The target was an XRE family transcriptional regulator from Bacillota.

Target sequence (residues unprefixed): MTKETIAEKLLKLRSKKPRYEVAKEVGISLSALQMYENGQRIPRDDIKVRIANYYKVSVEAIFFDTKPHESCGSNEERRKTS

Starting antibody Fv (heavy chain H: and light chain L:, each numbered sequentially): VH: QVQLQESGPGLVAPSQSLSITCTVSGFSNTSQDINWVRQPPGKGLEWLGMIYSDGDTGYNSALKSRLSISKDNSKSQVFLKMNSLHTDDTARYYCARGSIDALKYWGQGTTLTVSS VL: DIVLTQSPASLSASVGETVTITCRASGNVRNEFAWYQQKQGKSPQLLVYYASRLLDGVPSRFSGSGSGTQYSLKINSLQPDDFGSYYCQHSLRYPYTFGGGTKLEIK

Co-folded model of the target and the binder:
């Protein structure tokens, strides 16, 4: 998954919560969250888990490619996680 | 009390390079994010870029090929460097500190004139 | 890049009037939005951050509002000290662009 795609997902998840407040709740600096949301840096694995837990989603939903399942009979290819 | 002060050469010829220094003073740590903003005479504000507390940078894409932002934590200084100057680069240059996803603290600015 | 279209470019008003300055973003900036005042010959000063939060020490006659792509700065009961230029800025993603500015002049 690209840094840009991760950044988009993080911005969508944060929605209307202030970036400063989310950074504090996750336990990272405002600068770090800015860099993740600008596609400048991918978080370390421990930070990925904290972010996913904060938003109550899986790590894979934010940081790894997933292939959608089609309900009408198409098979999904397995993707590699990073 | 946090204070920012810009210093630069004032007058530079076209095609030369610019270095402007932002000196950060006060008892705050040196890990603050510093933004650079310029304002041509009689015109609006243009965001140039920033340097994060860990040294990573973000730039205005229109200027990225000519800009470099760096810092020296031991001197509490942040540097804006710009190559290949044009007369259109004539402006007042500000450093400003972000703290709440907004620029709360601004220096007084320093004027750069690019003229032959 | 997210472009901020600020209007009006200039505005004349009298002391005691209420004015509204607007800023439209070309994309959703999710309230990562600030307003600045700049008096002639001075550095910009932050008024509002996160769309509607007033910086400590800014008079309560200033208020920010909006969401998504539409944001406004309202100044109630204009005072002589309020005349100058106003700029909006977003901080969603690079570049953190400014609006073109609004010059507020005394009538």
């Amino acid at each position: 998954m690209t840094k840009e795609t991760i950044a988009e997902k993080l911005l969508k998840l944060r929605s209307k919560k202030p970036r400063y407040e989310v950074a504090k709740e996750v336990g990272i600096s405002l600068s770090a969250l800015q860099m993740y949301e600008n596609g400048q840096r991918i978080p370390r694995d421990d930070i990925k888990v904290r972010i996913a837990n904060y938003y109550k989603v899986s790590v894979e939903a934010i940081f790894f490619d997933t292939k959608p399942h089609e309900s009408c009979g198409s098979n999904e290819e397995r993707r590699k996680t990073s | 009390q946090v204070q920012l002060q810009e210093s630069g050469p004032g007058l530079v010829a076209p095609s030369q390079s610019l270095s402007i220094t932002c000196t950060v003073s006060g008892f705050s740590n040196t890990s603050q994010d510093i933004n650079w903003v310029r304002q041509p005479p009689g015109k609006g504000l243009e965001w140039l870029g920033m340097i994060y507390s860990d040294g990573d940078t973000g730039y205005n894409s229109a200027l990225k090929s000519r800009l470099s932002i760096s810092k020296d934590n031991s001197k509490s200084q942040v540097f804006l460097k710009m190559n290949s100057l044009h007369t259109d680069d004539t402006a007042r240059y500000y450093c400003a500190r972000g703290s709440i996803d907004a620029l709360k603290y601004w220096g007084q600015g320093t004027t750069l004139t690019v003229s032959s | 890049d997210i472009v901020l279209t600020q209007s009006p470019a200039s505005l004349s008003a009298s002391v005691g009037e209420t004015v509204t300055i607007t800023c439209r973003a070309s994309g959703n900036v999710r309230n990562e939005f600030a307003w600045y005042q700049q008096k002639q010959g001075k550095s910009p000063q932050l008024l509002v951050y996160y769309a509607s939060r007033l910086l400590d020490g800014v008079p309560s006659r200033f208020s920010g509002s909006g969401s998504g792509t539409q944001y406004s700065l309202k100044i109630n009961s204009l005072q002589p000290d309020d005349f100058g230029s106003y700029y909006c800025q977003h901080s969603l993603r690079y570049p953190y662009t400014f609006g073109g500015g609004t010059k507020l002049e005394i009538k």

All structures and shifts in binding described here were computed, and none was measured.

Round 1 changed Y to F at position H:52, Y to R at position L:50 and R to I at position L:53. The variant was predicted to bind more weakly than the starting design, which remained the incumbent. H:Y52 (CDR-H2) had lain against S31, Q34 and M35. In CDR-L2, L:Y50 had engaged the K16–P18 loop and L:R53 had formed a salt bridge with E21, which isoleucine cannot make. The variant could not be placed reliably, leaving the cause uncertain.

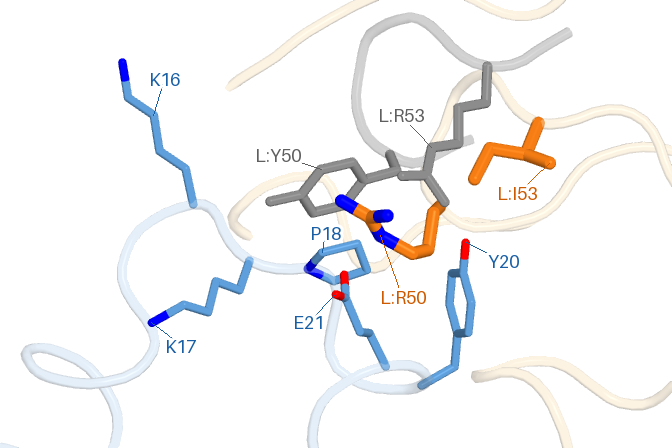
Y to R at position L:50 and R to I at position L:53 near K16, K17, P18 and E21, with old side chains gray, new ones orange and target residues blue. These views use one predicted model apiece and draw its polar contacts as dashes; the text counts only contacts that most of the models share.

Round 2 changed D to W at position H:56 and Y to L at position L:94. Predicted binding was about the same, and neither change was kept. The larger H:W56 reached Q40 as well as M35. In CDR-L3, L:L94 retained a backbone hydrogen bond to N38 but lost the ring's packing on N38 and Q40, and L:E32 lost its bond to the R19 backbone. Gains and losses may have cancelled.

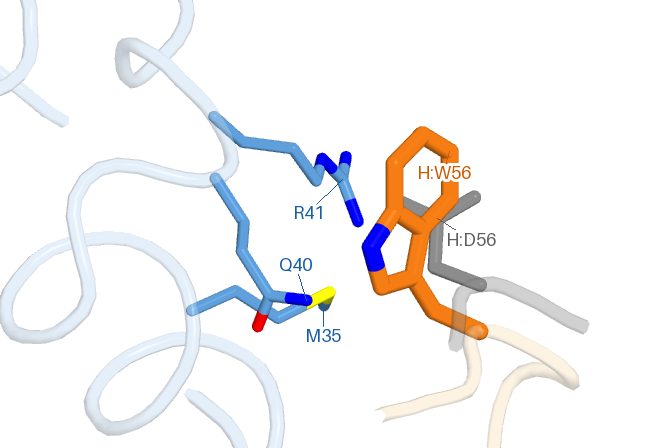
D to W at position H:56, with M35, Q40 and R41.

Round 3 combined Y to F at position H:52, D to N at position H:101 and S to N at position L:91. This design was predicted to bind more weakly and was dropped. H:D101 (CDR-H3) had formed a salt bridge with R19 and a hydrogen bond to Q34, while the L:S91 backbone also bonded to R19. Removing the charge was a plausible cause, but the changes were not separated and the modelled complex was uncertain.

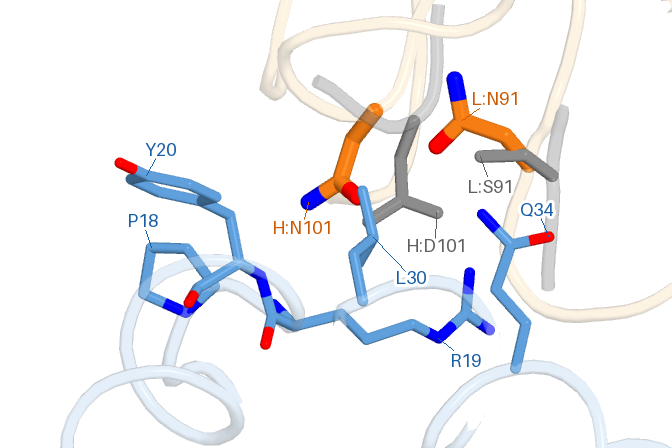
D to N at position H:101 and S to N at position L:91, overlaid on the earlier design's pose near R19, L30 and Q34.

Round 4 changed R to L at position L:93 and Y to R at position L:94. Weaker binding was predicted, so the incumbent stood. L:R93 had only grazed L11 and N38, whereas L:Y94 had packed against N38 and Q40. Trading that ring for a flexible, charged side chain may have been costly, although no dependable structure emerged to show it.

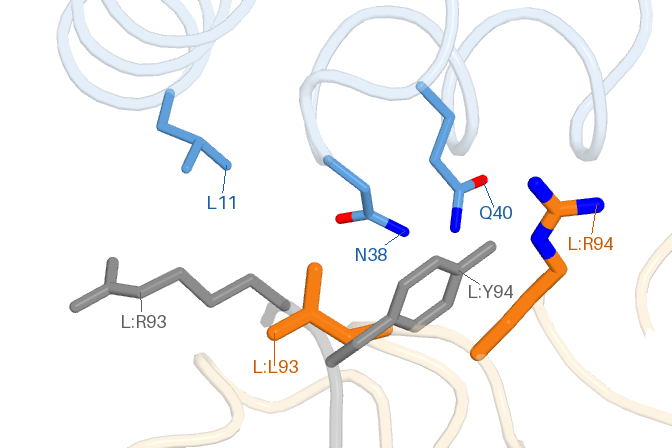
R to L at position L:93 and Y to R at position L:94, with L11, N38 and Q40.

Round 5 introduced S to G at position H:99, S to A at position L:91 and R to F at position L:93. The result was predicted to bind more weakly and was discarded. H:S99 had lain at the fringe of Y20 and L30, and L:S91 had bonded to R19 through its backbone, which alanine retains. With the variant's placement unresolved, contacts offered no explanation.

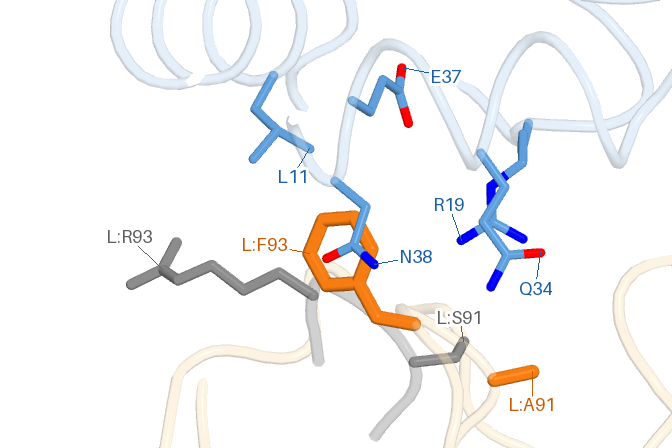
R to F at position L:93 and S to A at position L:91, with L11, R19 and N38.

Round 6 changed S to D at position H:31, I to V at position H:34 and R to L at position L:93. Predicted to bind more tightly, this variant became the incumbent. Neither CDR-H1 position made steady contact before or after, but L:L93 packed against L11 and N38, a nonpolar side chain plausibly suiting the target's helical leucine. New hydrogen bonds joined H:D101 to the Y20 backbone and L:R30 to the L11 backbone. The credit could not be divided among the changes.

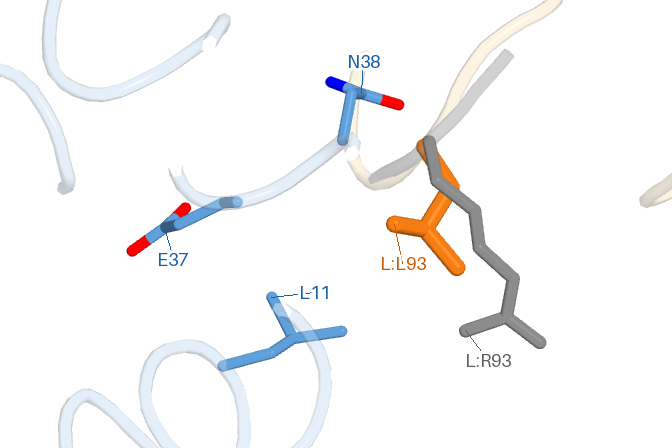
R to L at position L:93, with L11, E37 and N38.

Round 7 changed R to Q at position L:30 and N to Q at position L:31, both in CDR-L1. The pair was predicted to tighten binding and was carried forward. L:Q30 kept the bond to the L11 backbone and packed on S15 instead of L11, while position L:31 still made no steady contact. L:E32 gained packing on R14, and H:D101 lost its bond to Y20. Neutral glutamine may have suited this lysine- and arginine-rich stretch better than a positive charge.

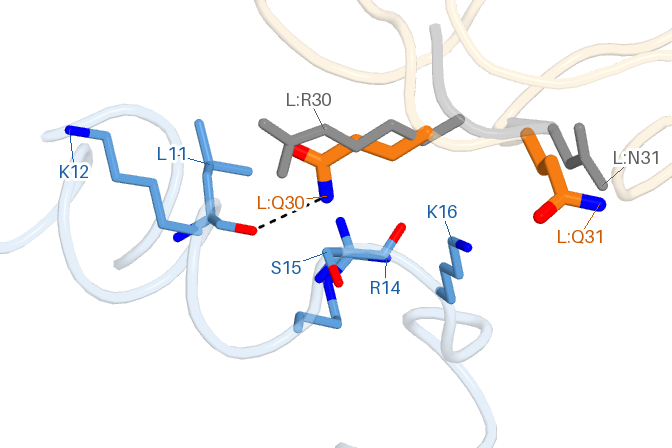
R to Q at position L:30 and N to Q at position L:31, with L11, R14, S15 and K16.

Round 8 changed Y to F at position L:94. The variant was predicted to bind about as tightly as the incumbent and was not adopted. Phenylalanine preserved the backbone bond to N38 and the packing on N38 and Q40, although nearby L:Y96 lost its bond to N38. The hydroxyl appeared dispensable.

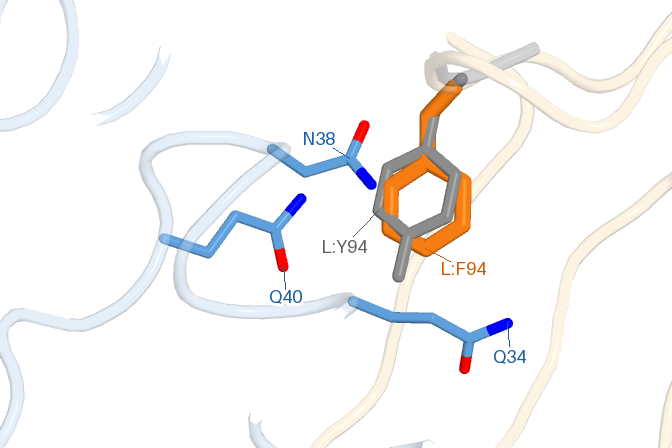
Y to F at position L:94, with Q34, N38 and Q40.

Round 9 changed Y to F at position L:50. Predicted binding hardly moved, and tyrosine was retained. The ring still rested on K17 and P18, but the hydrogen bond to the K16 backbone disappeared. A new bond from L:Q30 to the S15 backbone may have compensated.

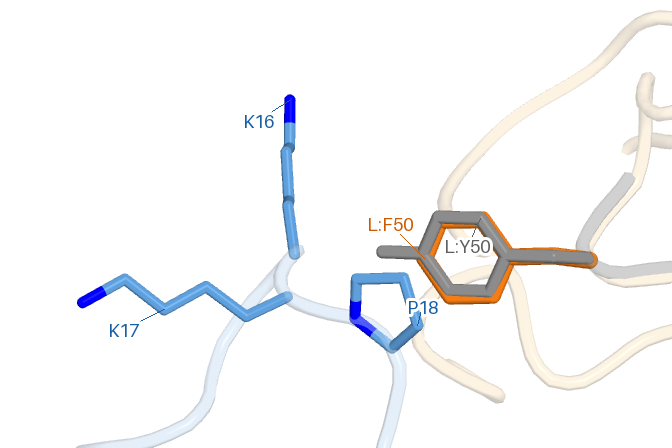
Y to F at position L:50, with K16, K17 and P18.

Round 10 changed D to L at position H:101. This variant was predicted to bind far more weakly and was rejected. Aspartate had packed on R19 and L30, paired with the charge of R19 and bonded to Q34. Leucine is similar in size but can make neither polar interaction. Although no reliable complex was obtained, this isolated change suggested that the carboxylate anchored the interface.

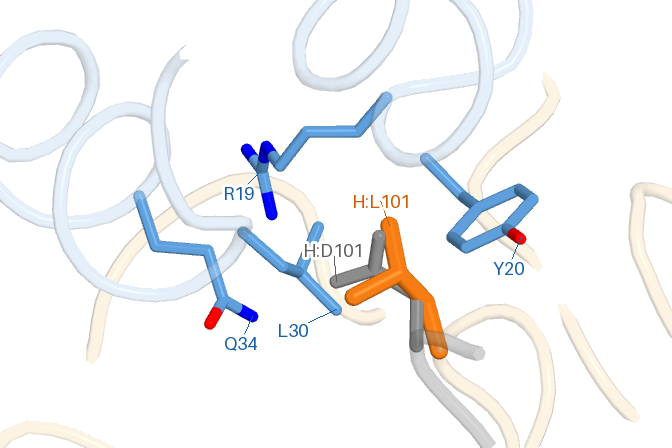
D to L at position H:101, with R19, Y20, L30 and Q34.

Round 11 changed L to R at position L:93 and Y to L at position L:94. Binding was predicted to stay about level, and the incumbent remained. Arginine only brushed L11 and N38, L:L94 kept N38 but lost Q40, and L:Y96 lost its bond to N38. However, H:Y52 and the H:T57 backbone gained hydrogen bonds to Q40, perhaps offsetting those losses.

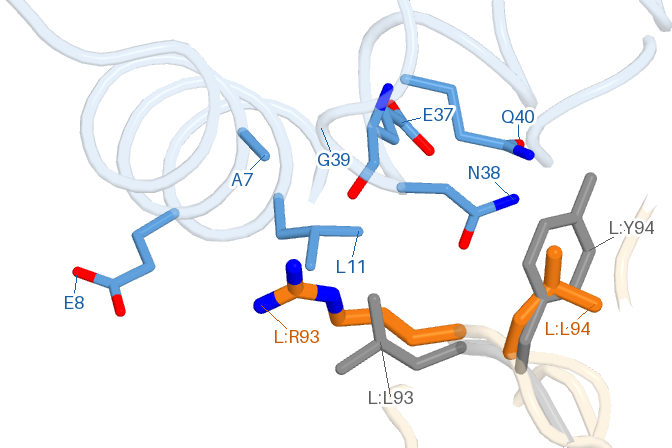
L to R at position L:93 and Y to L at position L:94, with L11, N38 and Q40.

Round 12 changed A to I at position L:51, in CDR-L2. The design was predicted to bind more tightly and replaced the incumbent. Neither residue touched the target steadily, so the effect was presumably indirect, perhaps through the bulkier side chain repositioning CDR-L1. L:Q30 gained a bond to the S15 backbone, and L:Q31 now packed on K16 and bonded to its backbone. Packing was lost between H:D101 and R19, L:E32 and R14, and L:Y50 and K17.

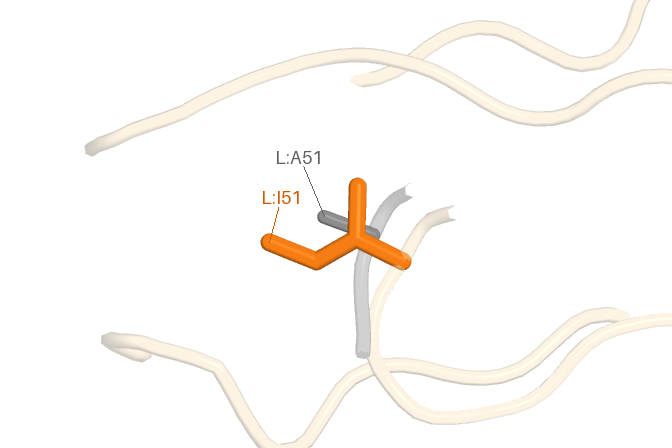
A to I at position L:51, with no target residue close enough to be drawn.

Round 13 combined D to Q at position H:54, D to P at position H:101 and Y to W at position L:94. Much weaker binding was predicted, and all three were dropped. H:Q54 lost the salt bridge to R41, and H:P101 lost both the salt bridge to R19 and the bond to Q34. The CDR-L1 bonds to S15 and K16 also vanished. L:W94 kept the tyrosine's contacts, making removal of the two acids the likelier cause.

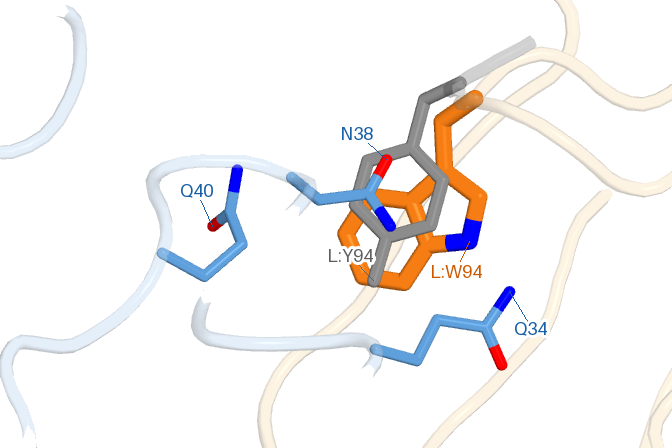
Y to W at position L:94, with Q34, N38 and Q40.

Round 14 changed D to E at position H:33 and G to M at position H:98. The variant was predicted to bind more weakly and was set aside. H:D33 had been at the margin of Q34, and H:G98 had made no steady contact. The longer replacements only skimmed the helix bearing S31 and Q34. H:D101 regained packing on R19 while L:Y96 lost its bond to N38, so contacts did not clearly explain the decline.

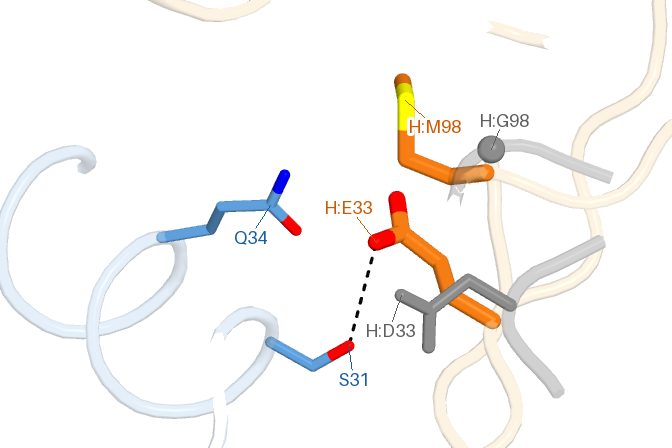
D to E at position H:33 and G to M at position H:98, with S31 and Q34.

Round 15 restored three starting residues: Q to R at position L:30, Q to N at position L:31 and L to R at position L:93. This combination was predicted to bind far more weakly, leaving the incumbent in place. L:R30 lost the packing and backbone bond at S15, and L:R93 lost the packing on L11 and N38. L:N31 still bonded to the K16 backbone and added K17, so the two poorly engaged arginines near a basic surface seemed more likely responsible.

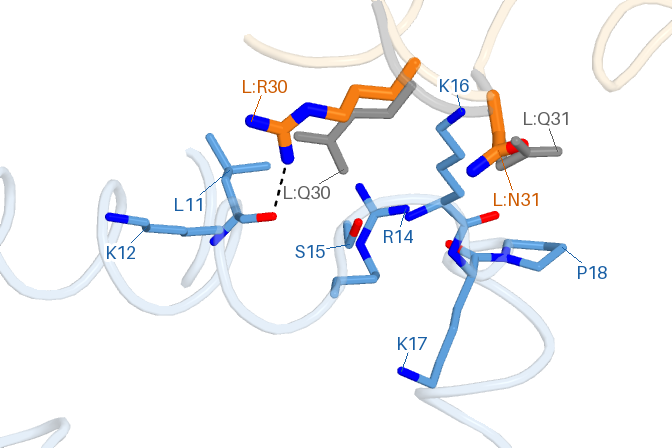
Q to N at position L:31 and Q to R at position L:30, with L11, S15, K16 and K17.

Round 16 changed T to V at position H:57 and L to V at position L:93. Tighter binding was predicted, and both changes were kept. H:T57 (CDR-H2) had only approached Q40, whereas H:V57 bonded to it through the backbone, suggesting a shift of the loop. The smaller L:V93 gave up N38 but still packed on L11. Their separate contributions were not resolved.

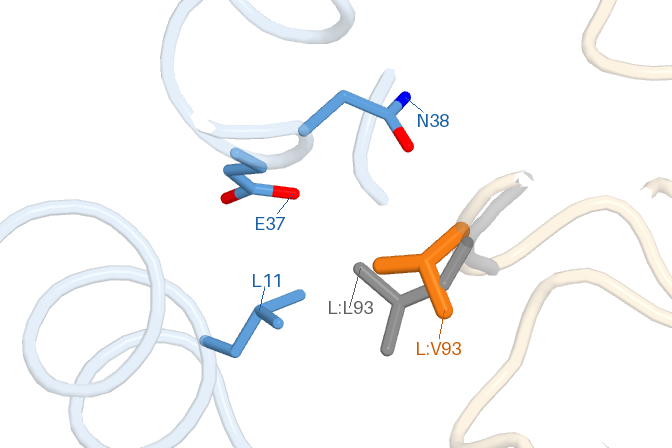
L to V at position L:93, with L11, E37 and N38.

The round 16 design was the best overall, with a confidently modelled interface, and was predicted to bind far more tightly than the start. It carried H:D31, H:V34, H:V57, L:Q30, L:Q31, L:I51 and L:V93.

Final design: VH: QVQLQESGPGLVAPSQSLSITCTVSGFSNTDQDVNWVRQPPGKGLEWLGMIYSDGDVGYNSALKSRLSISKDNSKSQVFLKMNSLHTDDTARYYCARGSIDALKYWGQGTTLTVSS VL: DIVLTQSPASLSASVGETVTITCRASGNVQQEFAWYQQKQGKSPQLLVYYISRLLDGVPSRFSGSGSGTQYSLKINSLQPDDFGSYYCQHSLVYPYTFGGGTKLEIK

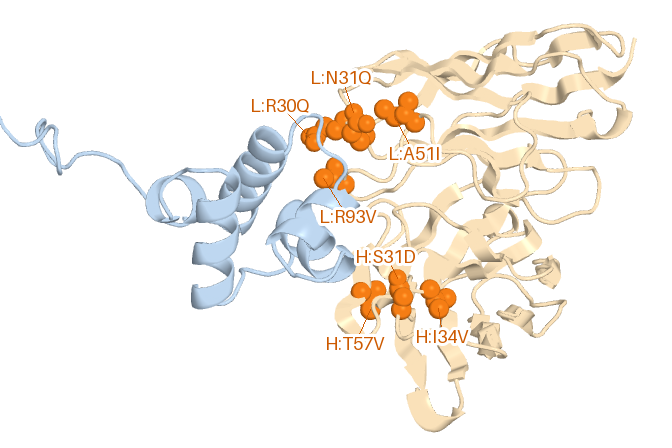
The whole final complex, with the target pale blue, the binder pale orange and side chains differing from the start as orange spheres.

Overall, the predictions favored acids facing the target's arginines. The clearest case was H:D101, which engaged R19 and Q34; every variant replacing it was predicted to bind more weakly. In the final model H:D54 and H:D56 also paired with R41 and L:E32 with R14, while L:R53 met the acidic E21. Backbone bonds from L:S91 and L:L92 to R19, and from L:Y94 to N38, secured CDR-L3.

The favored designs placed neutral glutamines at L:30 and L:31 against the backbone around S15 and K16, leucine or valine at L:93 against L11, and isoleucine at L:51, away from the target. Aromatic rings at H:52 and L:50 covered the S31–M35 helix and P18, respectively. Position L:94 was tolerant, accepting phenylalanine and, alongside other changes, leucine. The predictions argued most directly against removing the H:101 carboxylate and, from combined changes only, against arginine at L:30 and L:93 together, arginine at L:94, and larger side chains at H:33 and H:98.